# Substitutions in a nanobody against UPF0102 protein Dfer_3709

The surface covered by this nanobody ran along a helix and into the neighbouring loop and strand, mixing exposed hydrophobic side chains with acidic ones. It belonged to the target, UPF0102 protein Dfer_3709 from Spirosomataceae. All structures and outcomes here came from computation, not from experiment.

Target sequence: MSQANDLGRWGETTAASFLAEKGFKIIARNYRNWQSEIDLIAAKDDMLIFIEVKTRTGMAFGMPEEFVNVTKARLIMRAAEQYIFDVDWENDVRFDIISILVLPDGSTDIRHIEDAFSR

Starting nanobody: EVQLVESGGGVVQPGGSLRLSCVASRIDIEDLAIAWYRQTPGNQRDWLATIITTGQIKYADSVKGRFTVSRDNAKNTVYLQMNSLRPEDTALYYCRDKIHQYWGQGTLVTVSS

Numbering is sequential along each chain and follows no antibody scheme. Target residues are always identified as such, and all others belong to the binder.

In the starting model, the binder's CDR2 loop lay against target Glu81, Gln82 and Phe85, while CDR3 reached target Met77, Asp92 and their neighbours. Each trial applied one or more substitutions to the baseline, meaning the best design so far, and only a predicted improvement replaced it.

## K58R

Let's talk about K58R, which hurt predicted binding. In CDR2, Lys58 had rested against target Phe85, hydrogen-bonded to its backbone and formed a salt bridge with target Asp88. Arginine kept the phenylalanine contacts and touched the aspartate, but without the salt bridge. Preserving the charge was not enough, and lysine stayed.

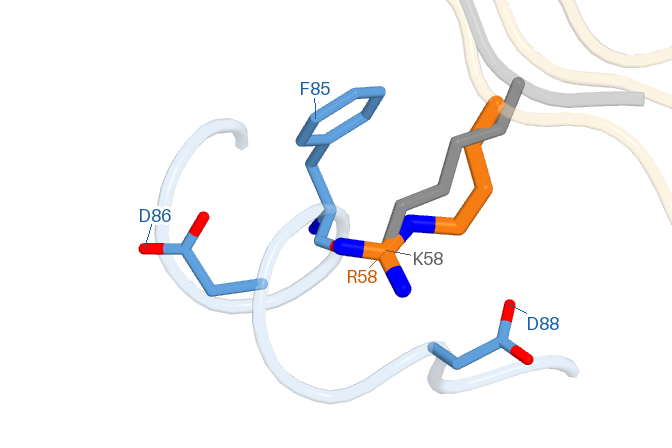
K58R is shown with the old side chain in gray, the new one in orange, and target Phe85, Asp86 and Asp88 in blue. Here and below, any dashes link polar atoms that lie close in one sampled model; the text counts only contacts that most of the models share.

## I27L, Q56E and I99Y

Judged against the baseline, the variant with I27L, Q56E and I99Y had a far looser predicted hold. Ile27 had only grazed target Arg119, Gln56 had hydrogen-bonded to target Gln82, and Ile99 had nestled against target Met77, Glu81 and Phe95. The variant could not be placed reliably, so its contacts were unknown. Tyrosine may have been too bulky, but no single substitution could be blamed.

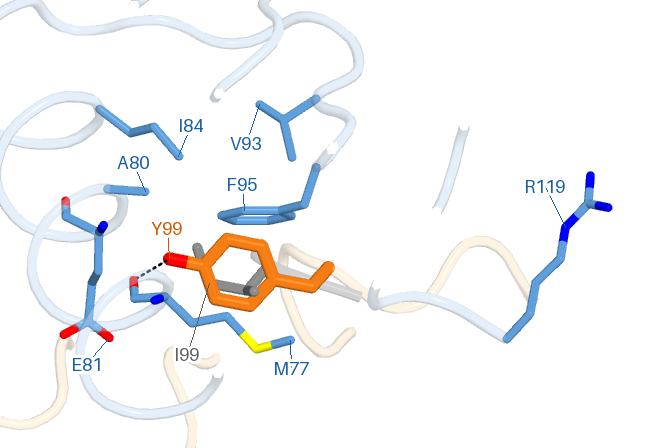
I99Y is shown among target Met77, Ala80, Glu81, Ile84, Val93, Phe95 and Arg119.

## I57G

Relative to the baseline, I57G was predicted to be highly detrimental. Ile57 had made only glancing contact with target Phe85, yet the glycine variant had no dependable bound arrangement. Direct contacts did not explain this. Glycine frees the backbone, so it may have unsettled the stretch of CDR2 that presented Gln56 and Lys58.

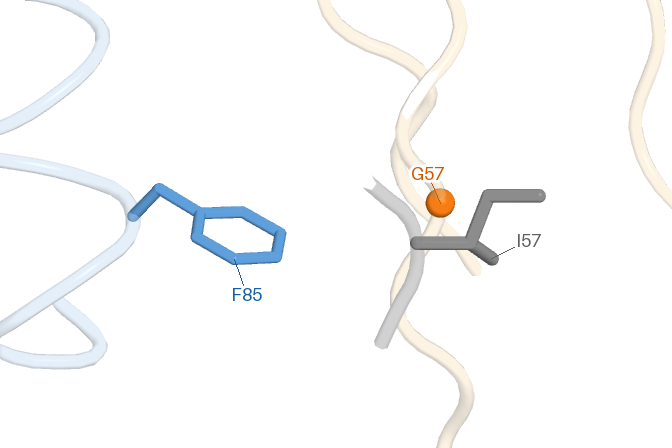
I57G is shown near target Phe85.

## I52V

With I52V engineered in, the nanobody was expected to be a much looser partner. Ile52 in CDR2 had lain across target Glu81, Gln82 and Phe85. Valine, one carbon smaller, no longer reached the glutamine, and His100 also lost its hydrogen bond to target Arg119. The fit against the helix seemed sensitive to small changes in shape.

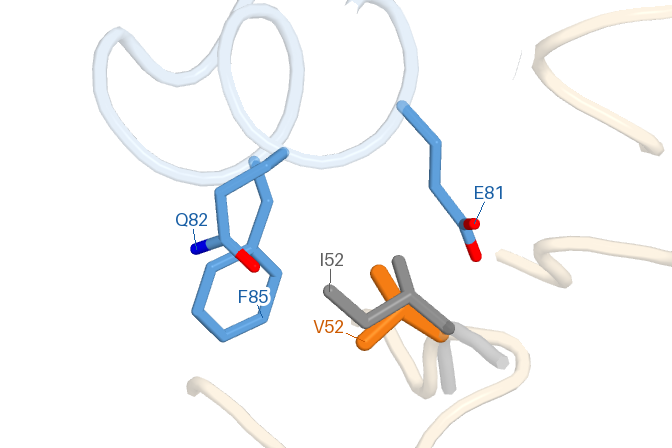
I52V is shown with target Glu81, Gln82 and Phe85.

## Q56D

Q56D appeared detrimental to modelled binding. Aspartate still leaned on target Phe85 but lost glutamine's hydrogen bond to target Gln82, plausibly because it is shorter and lacks an amide donor. A new hydrogen bond from framework Tyr37 to the backbone of target Glu90 did not compensate, and the starting design remained the baseline.

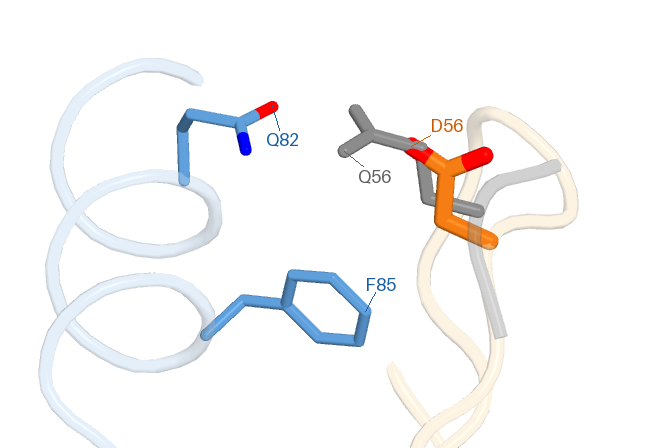
Q56D is shown beside target Gln82 and Phe85.

## Q101N

Consider Q101N, which helped predicted binding. Gln101 in CDR3 had simply rested against target Asp92 and Val93. Asparagine stayed against the aspartate and hydrogen-bonded to the valine's backbone, suggesting that the shorter side chain put its amide at a better distance. Although His100 lost its contacts with target Arg119, Q101N entered the baseline.

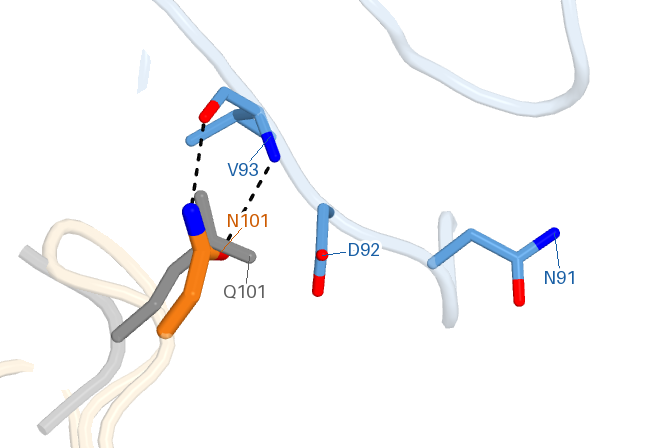
Q101N is shown with target Asn91, Asp92 and Val93.

## I57L

Against the new baseline, the I57L variant's computed hold was about the same. Leucine, like isoleucine, only brushed target Phe85. Together with the glycine result, this suggested that the position needed a substantial side chain for structural reasons, with some latitude in shape. The baseline kept isoleucine.

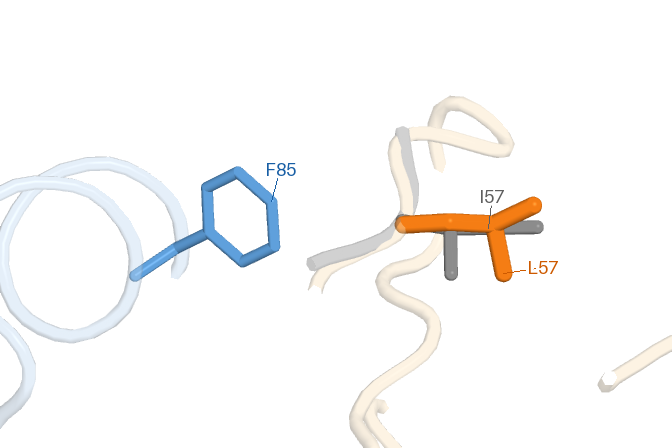
I57L is shown near target Phe85.

## D31E

D31E was predicted to be roughly neutral for binding. In this baseline, Asp31 in CDR1 formed salt bridges with target Arg74 and Arg78, and glutamate did likewise. The long, flexible arginines could presumably accommodate either acid. The substitution was not adopted.

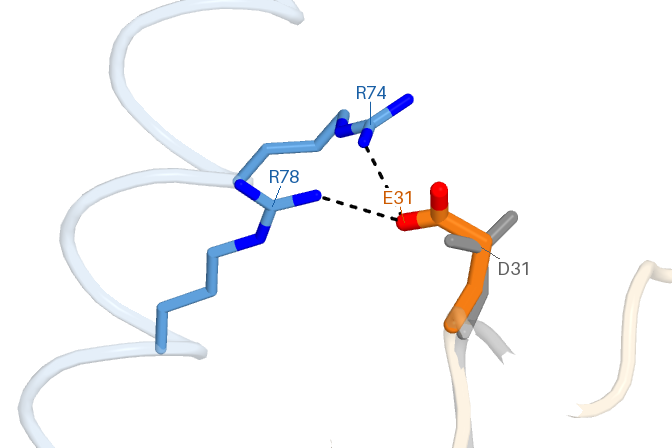
D31E is shown with target Arg74 and Arg78.

## K58R alongside Asn101

Engineered into the baseline carrying Asn101, K58R made the nanobody a looser predicted partner. This time arginine preserved the salt bridge to target Asp88, so losing that bridge could not explain both results. Thr50 lost its packing against target Phe85, and Tyr37 moved its hydrogen bond from the side chain of target Glu90 to the backbone. Arginine's broad tip may simply have fitted less well.

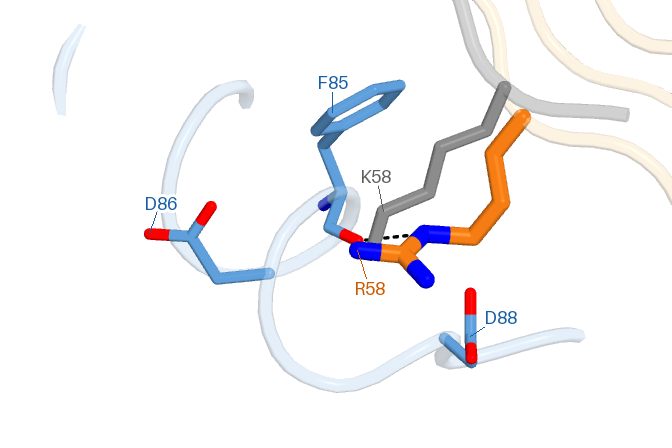
K58R is shown beside target Phe85, Asp86 and Asp88.

## T50F, T54H and I99V

Together, T50F, T54H and I99V appeared inconsequential for modelled binding. Phe50 added target Ile84 to threonine's contact with target Phe85. His54 met target Trp34, whereas threonine had only skimmed target Glu81 and Gln82, and Val99 kept isoleucine's partners. Gains and losses may have cancelled, so none was shown to be neutral alone. The baseline was unchanged.

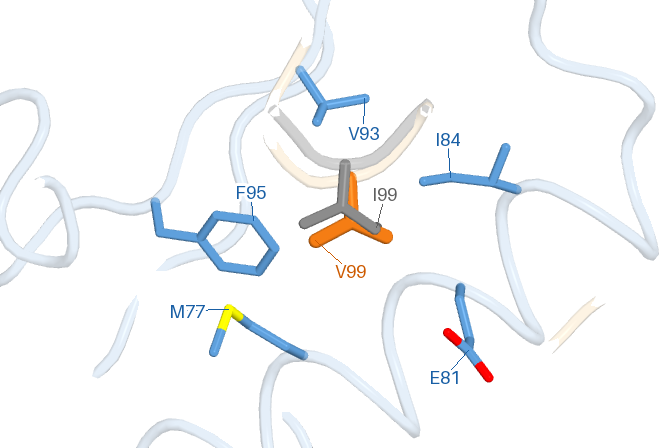
I99V is shown among target Met77, Glu81, Ile84, Val93 and Phe95.

## I57L, R96K and H100R

Let's turn to I57L, R96K and H100R, which together helped predicted binding. Leu57 stayed peripheral. Lys96 kept the salt bridge to target Asp92 but gave up arginine's hydrogen bonds to the backbone of target Glu90 and Asn91. Arg100 grazed target Met77 and Ser118, where histidine had lacked a steady partner.

Elsewhere, Ile99 gained contact with target Ala80, and Tyr37 lost its hydrogen bond to target Glu90. These contacts did not clearly explain the gain, though extra positive charge may have suited the acidic surface. All three substitutions were carried forward.

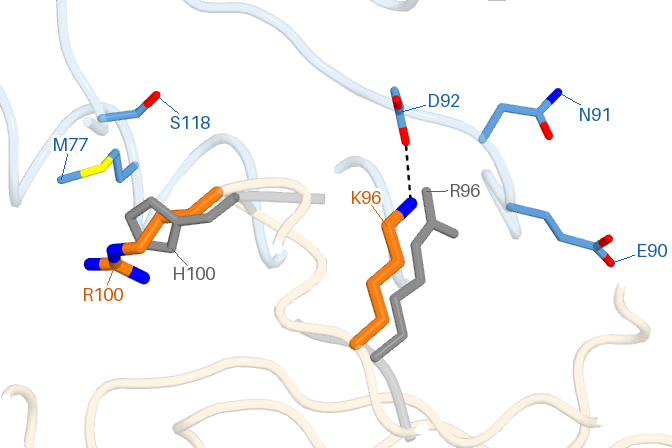
R96K and H100R are shown with target Met77, Glu90, Asn91, Asp92 and Ser118.

## T50I

Judged against that baseline, the T50I variant's predicted hold was firmer. Thr50 in CDR2 by then scarcely reached target Phe85, whereas isoleucine packed against it. Trading a hydroxyl for more hydrocarbon probably suited the aromatic ring. Lys98 also left target Ile84 and gained hydrogen bonds to the backbone of target Glu90 and Asn91. T50I joined the baseline.

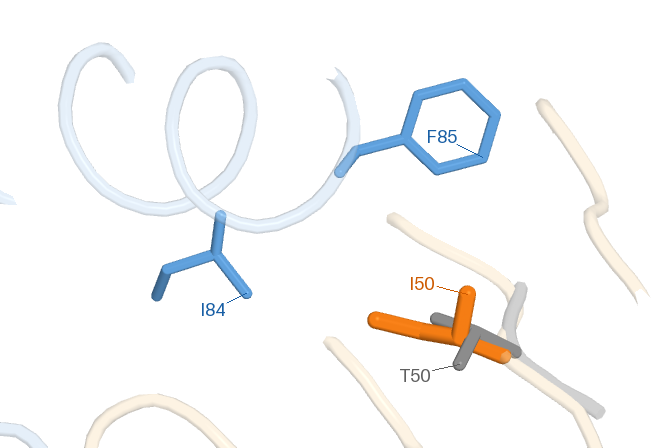
T50I is shown with target Ile84 and Phe85.

## K98G

K98G was computed to be strongly detrimental relative to the baseline. Lys98 in CDR3 had hydrogen-bonded to the backbone of target Trp89, Glu90 and Asn91, while glycine managed only a faint contact with target Ile84. Lys96 also lost its salt bridge, and new contacts from Asp97 and Ile99 to target Arg119 did not compensate. Lysine's charged tip had probably anchored CDR3 among the target loop's carbonyl oxygens.

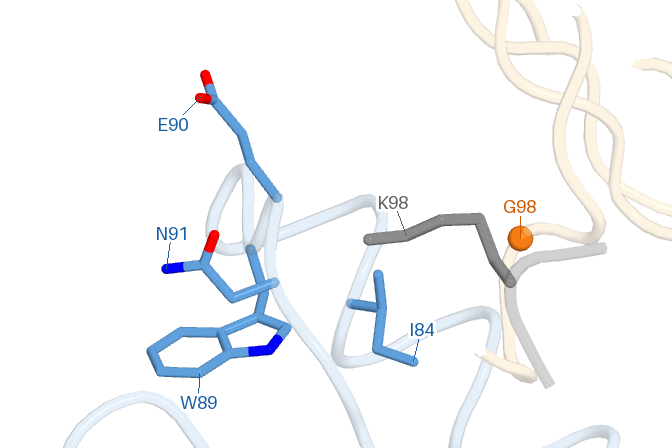
K98G is shown with target Ile84, Trp89, Glu90 and Asn91.

## A33M, I50L and K98N

With A33M, I50L and K98N built in, the nanobody became a far looser predicted partner. Met33 added target Ile84 to alanine's contact with target Glu81, and Leu50 still met target Phe85. However, Asn98 made none of lysine's hydrogen bonds, and Ile52 came away from target Glu81 and Gln82. Losing Lys98 was a plausible cause, given K98G, but the other substitutions may have contributed.

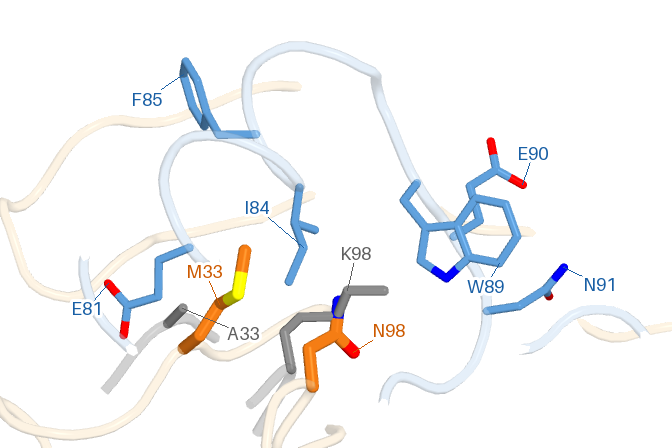
K98N and A33M are shown with target Glu81, Ile84, Phe85, Trp89, Glu90 and Asn91.

## N101V

N101V appeared severely detrimental to modelled binding. Valine lost asparagine's packing against target Asp92 and only brushed target Val93. Its side chain cannot hydrogen-bond, which supported the inference that asparagine's bond to the target backbone mattered.

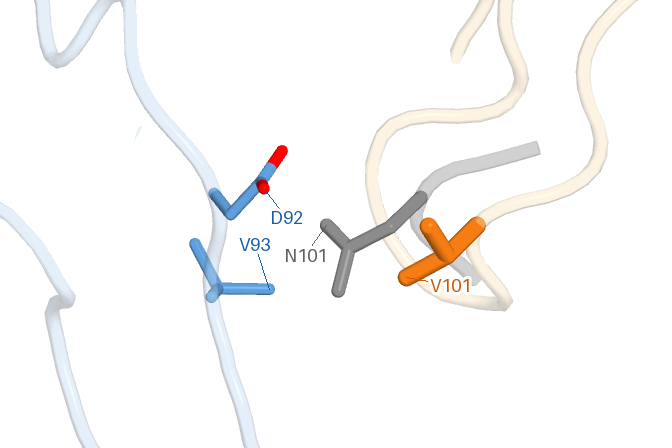
N101V is shown beside target Asp92 and Val93.

## I50W

Now take I50W, which hurt predicted binding. Tryptophan kept isoleucine's contact with target Phe85 and reached target Ile84, as did Lys98, but Ile52 lost touch with target Gln82. The large ring may have disturbed the neighbouring packing, so that touching more of the target brought no advantage. Isoleucine stayed.

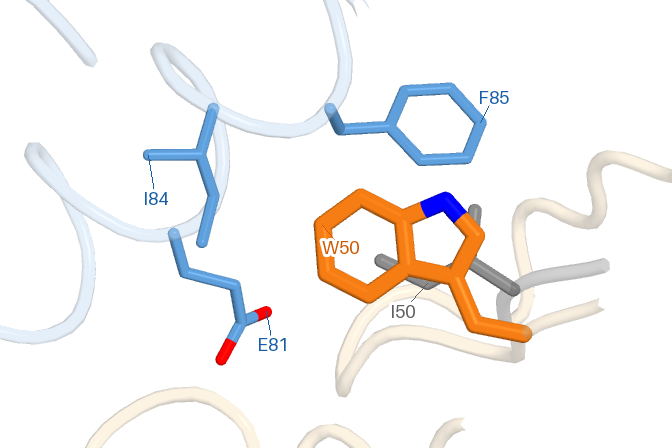
I50W is shown with target Glu81, Ile84 and Phe85.

## N101D

Compared with the baseline, N101D was predicted to be very damaging to binding. Aspartate has nearly asparagine's shape, but it lost the hydrogen bond to the backbone of target Val93 and placed a negative charge near target Asp92. Lys98 also lost its bond to the backbone of target Trp89. Repulsion probably compounded the loss of the amide.

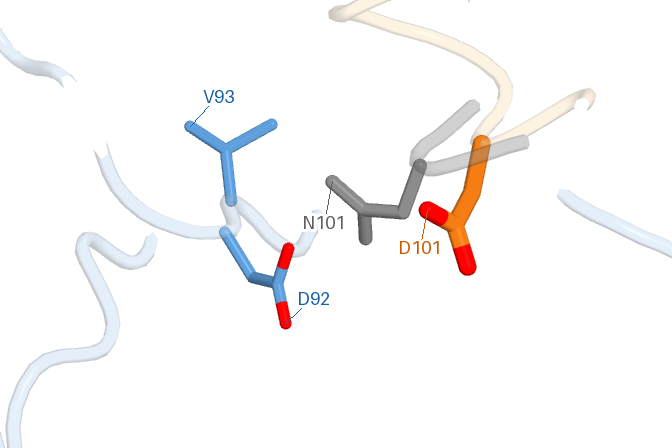
N101D is shown with target Asp92 and Val93.

## D31E, I52L and K96R

Judged against the baseline, the variant with D31E, I52L and K96R had a looser computed hold. Glu31 paired with target Arg74 and Arg78, where aspartate had by then engaged only the latter. Leu52 kept isoleucine's partners. Arg96 retained the salt bridge and added a hydrogen bond to the backbone of target Glu90, while Thr53 gained one to target Arg78. The contacts did not explain the decline, and none of these substitutions was kept.

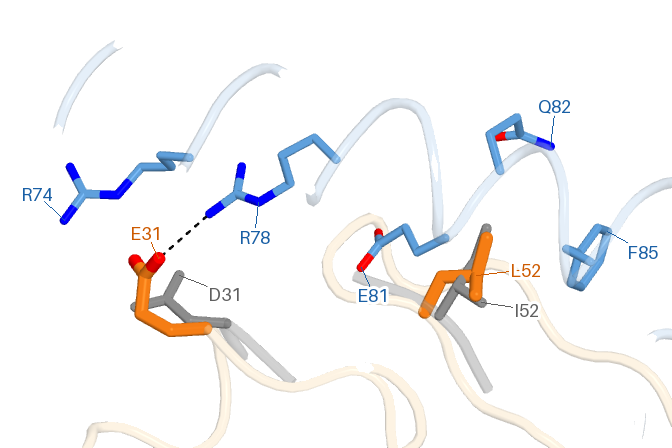
I52L and D31E are shown with target Arg74, Arg78, Glu81, Gln82 and Phe85.

## The resulting design: T50I, I57L, R96K, H100R and Q101N

The best design carried these five substitutions. It was predicted to bind far better than the starting nanobody, and its interface was modelled with confidence.

Final sequence: EVQLVESGGGVVQPGGSLRLSCVASRIDIEDLAIAWYRQTPGNQRDWLAIIITTGQLKYADSVKGRFTVSRDNAKNTVYLQMNSLRPEDTALYYCKDKIRNYWGQGTLVTVSS

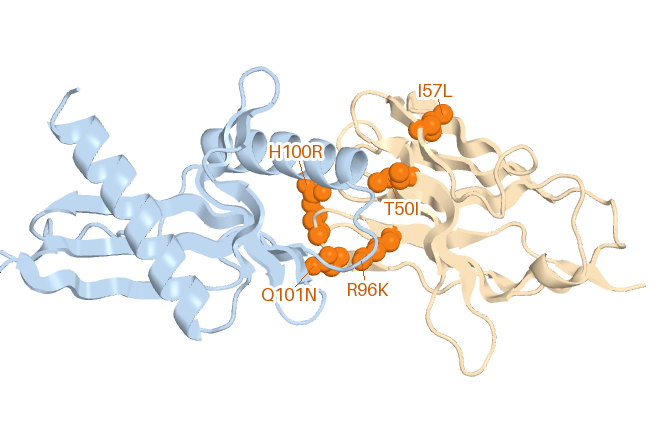
The whole final complex is shown with the target in pale blue, the binder in pale orange and the substituted side chains as orange spheres.

## What this target wanted from a binder

Along the target helix, the predictions favored medium-sized aliphatic side chains: Ile50 and Ile52 against target Phe85, and Ile99 against target Met77 and nearby Phe95. Polar contacts surrounded this core, with Thr53 bonding to target Glu81, the amide of Gln56 to target Gln82, and Lys58 pairing with target Asp88. Either acid served at position 31, opposite target Arg78.

Along the acidic loop and adjoining strand, the predictions favored hydrogen-bond donors and positive charge, above all Lys98 and Asn101, both of which engaged the target's backbone. Lys96 paired with target Asp92, although its benefit was seen only together with Leu57 and Arg100.

The predictions argued against glycine at positions 57 or 98, valine at 52, aspartate at 56, arginine at 58, tryptophan at 50, and valine or aspartate at 101. Overall, they favored side chains of closely matched length and shape over larger ones that merely touched more of the surface.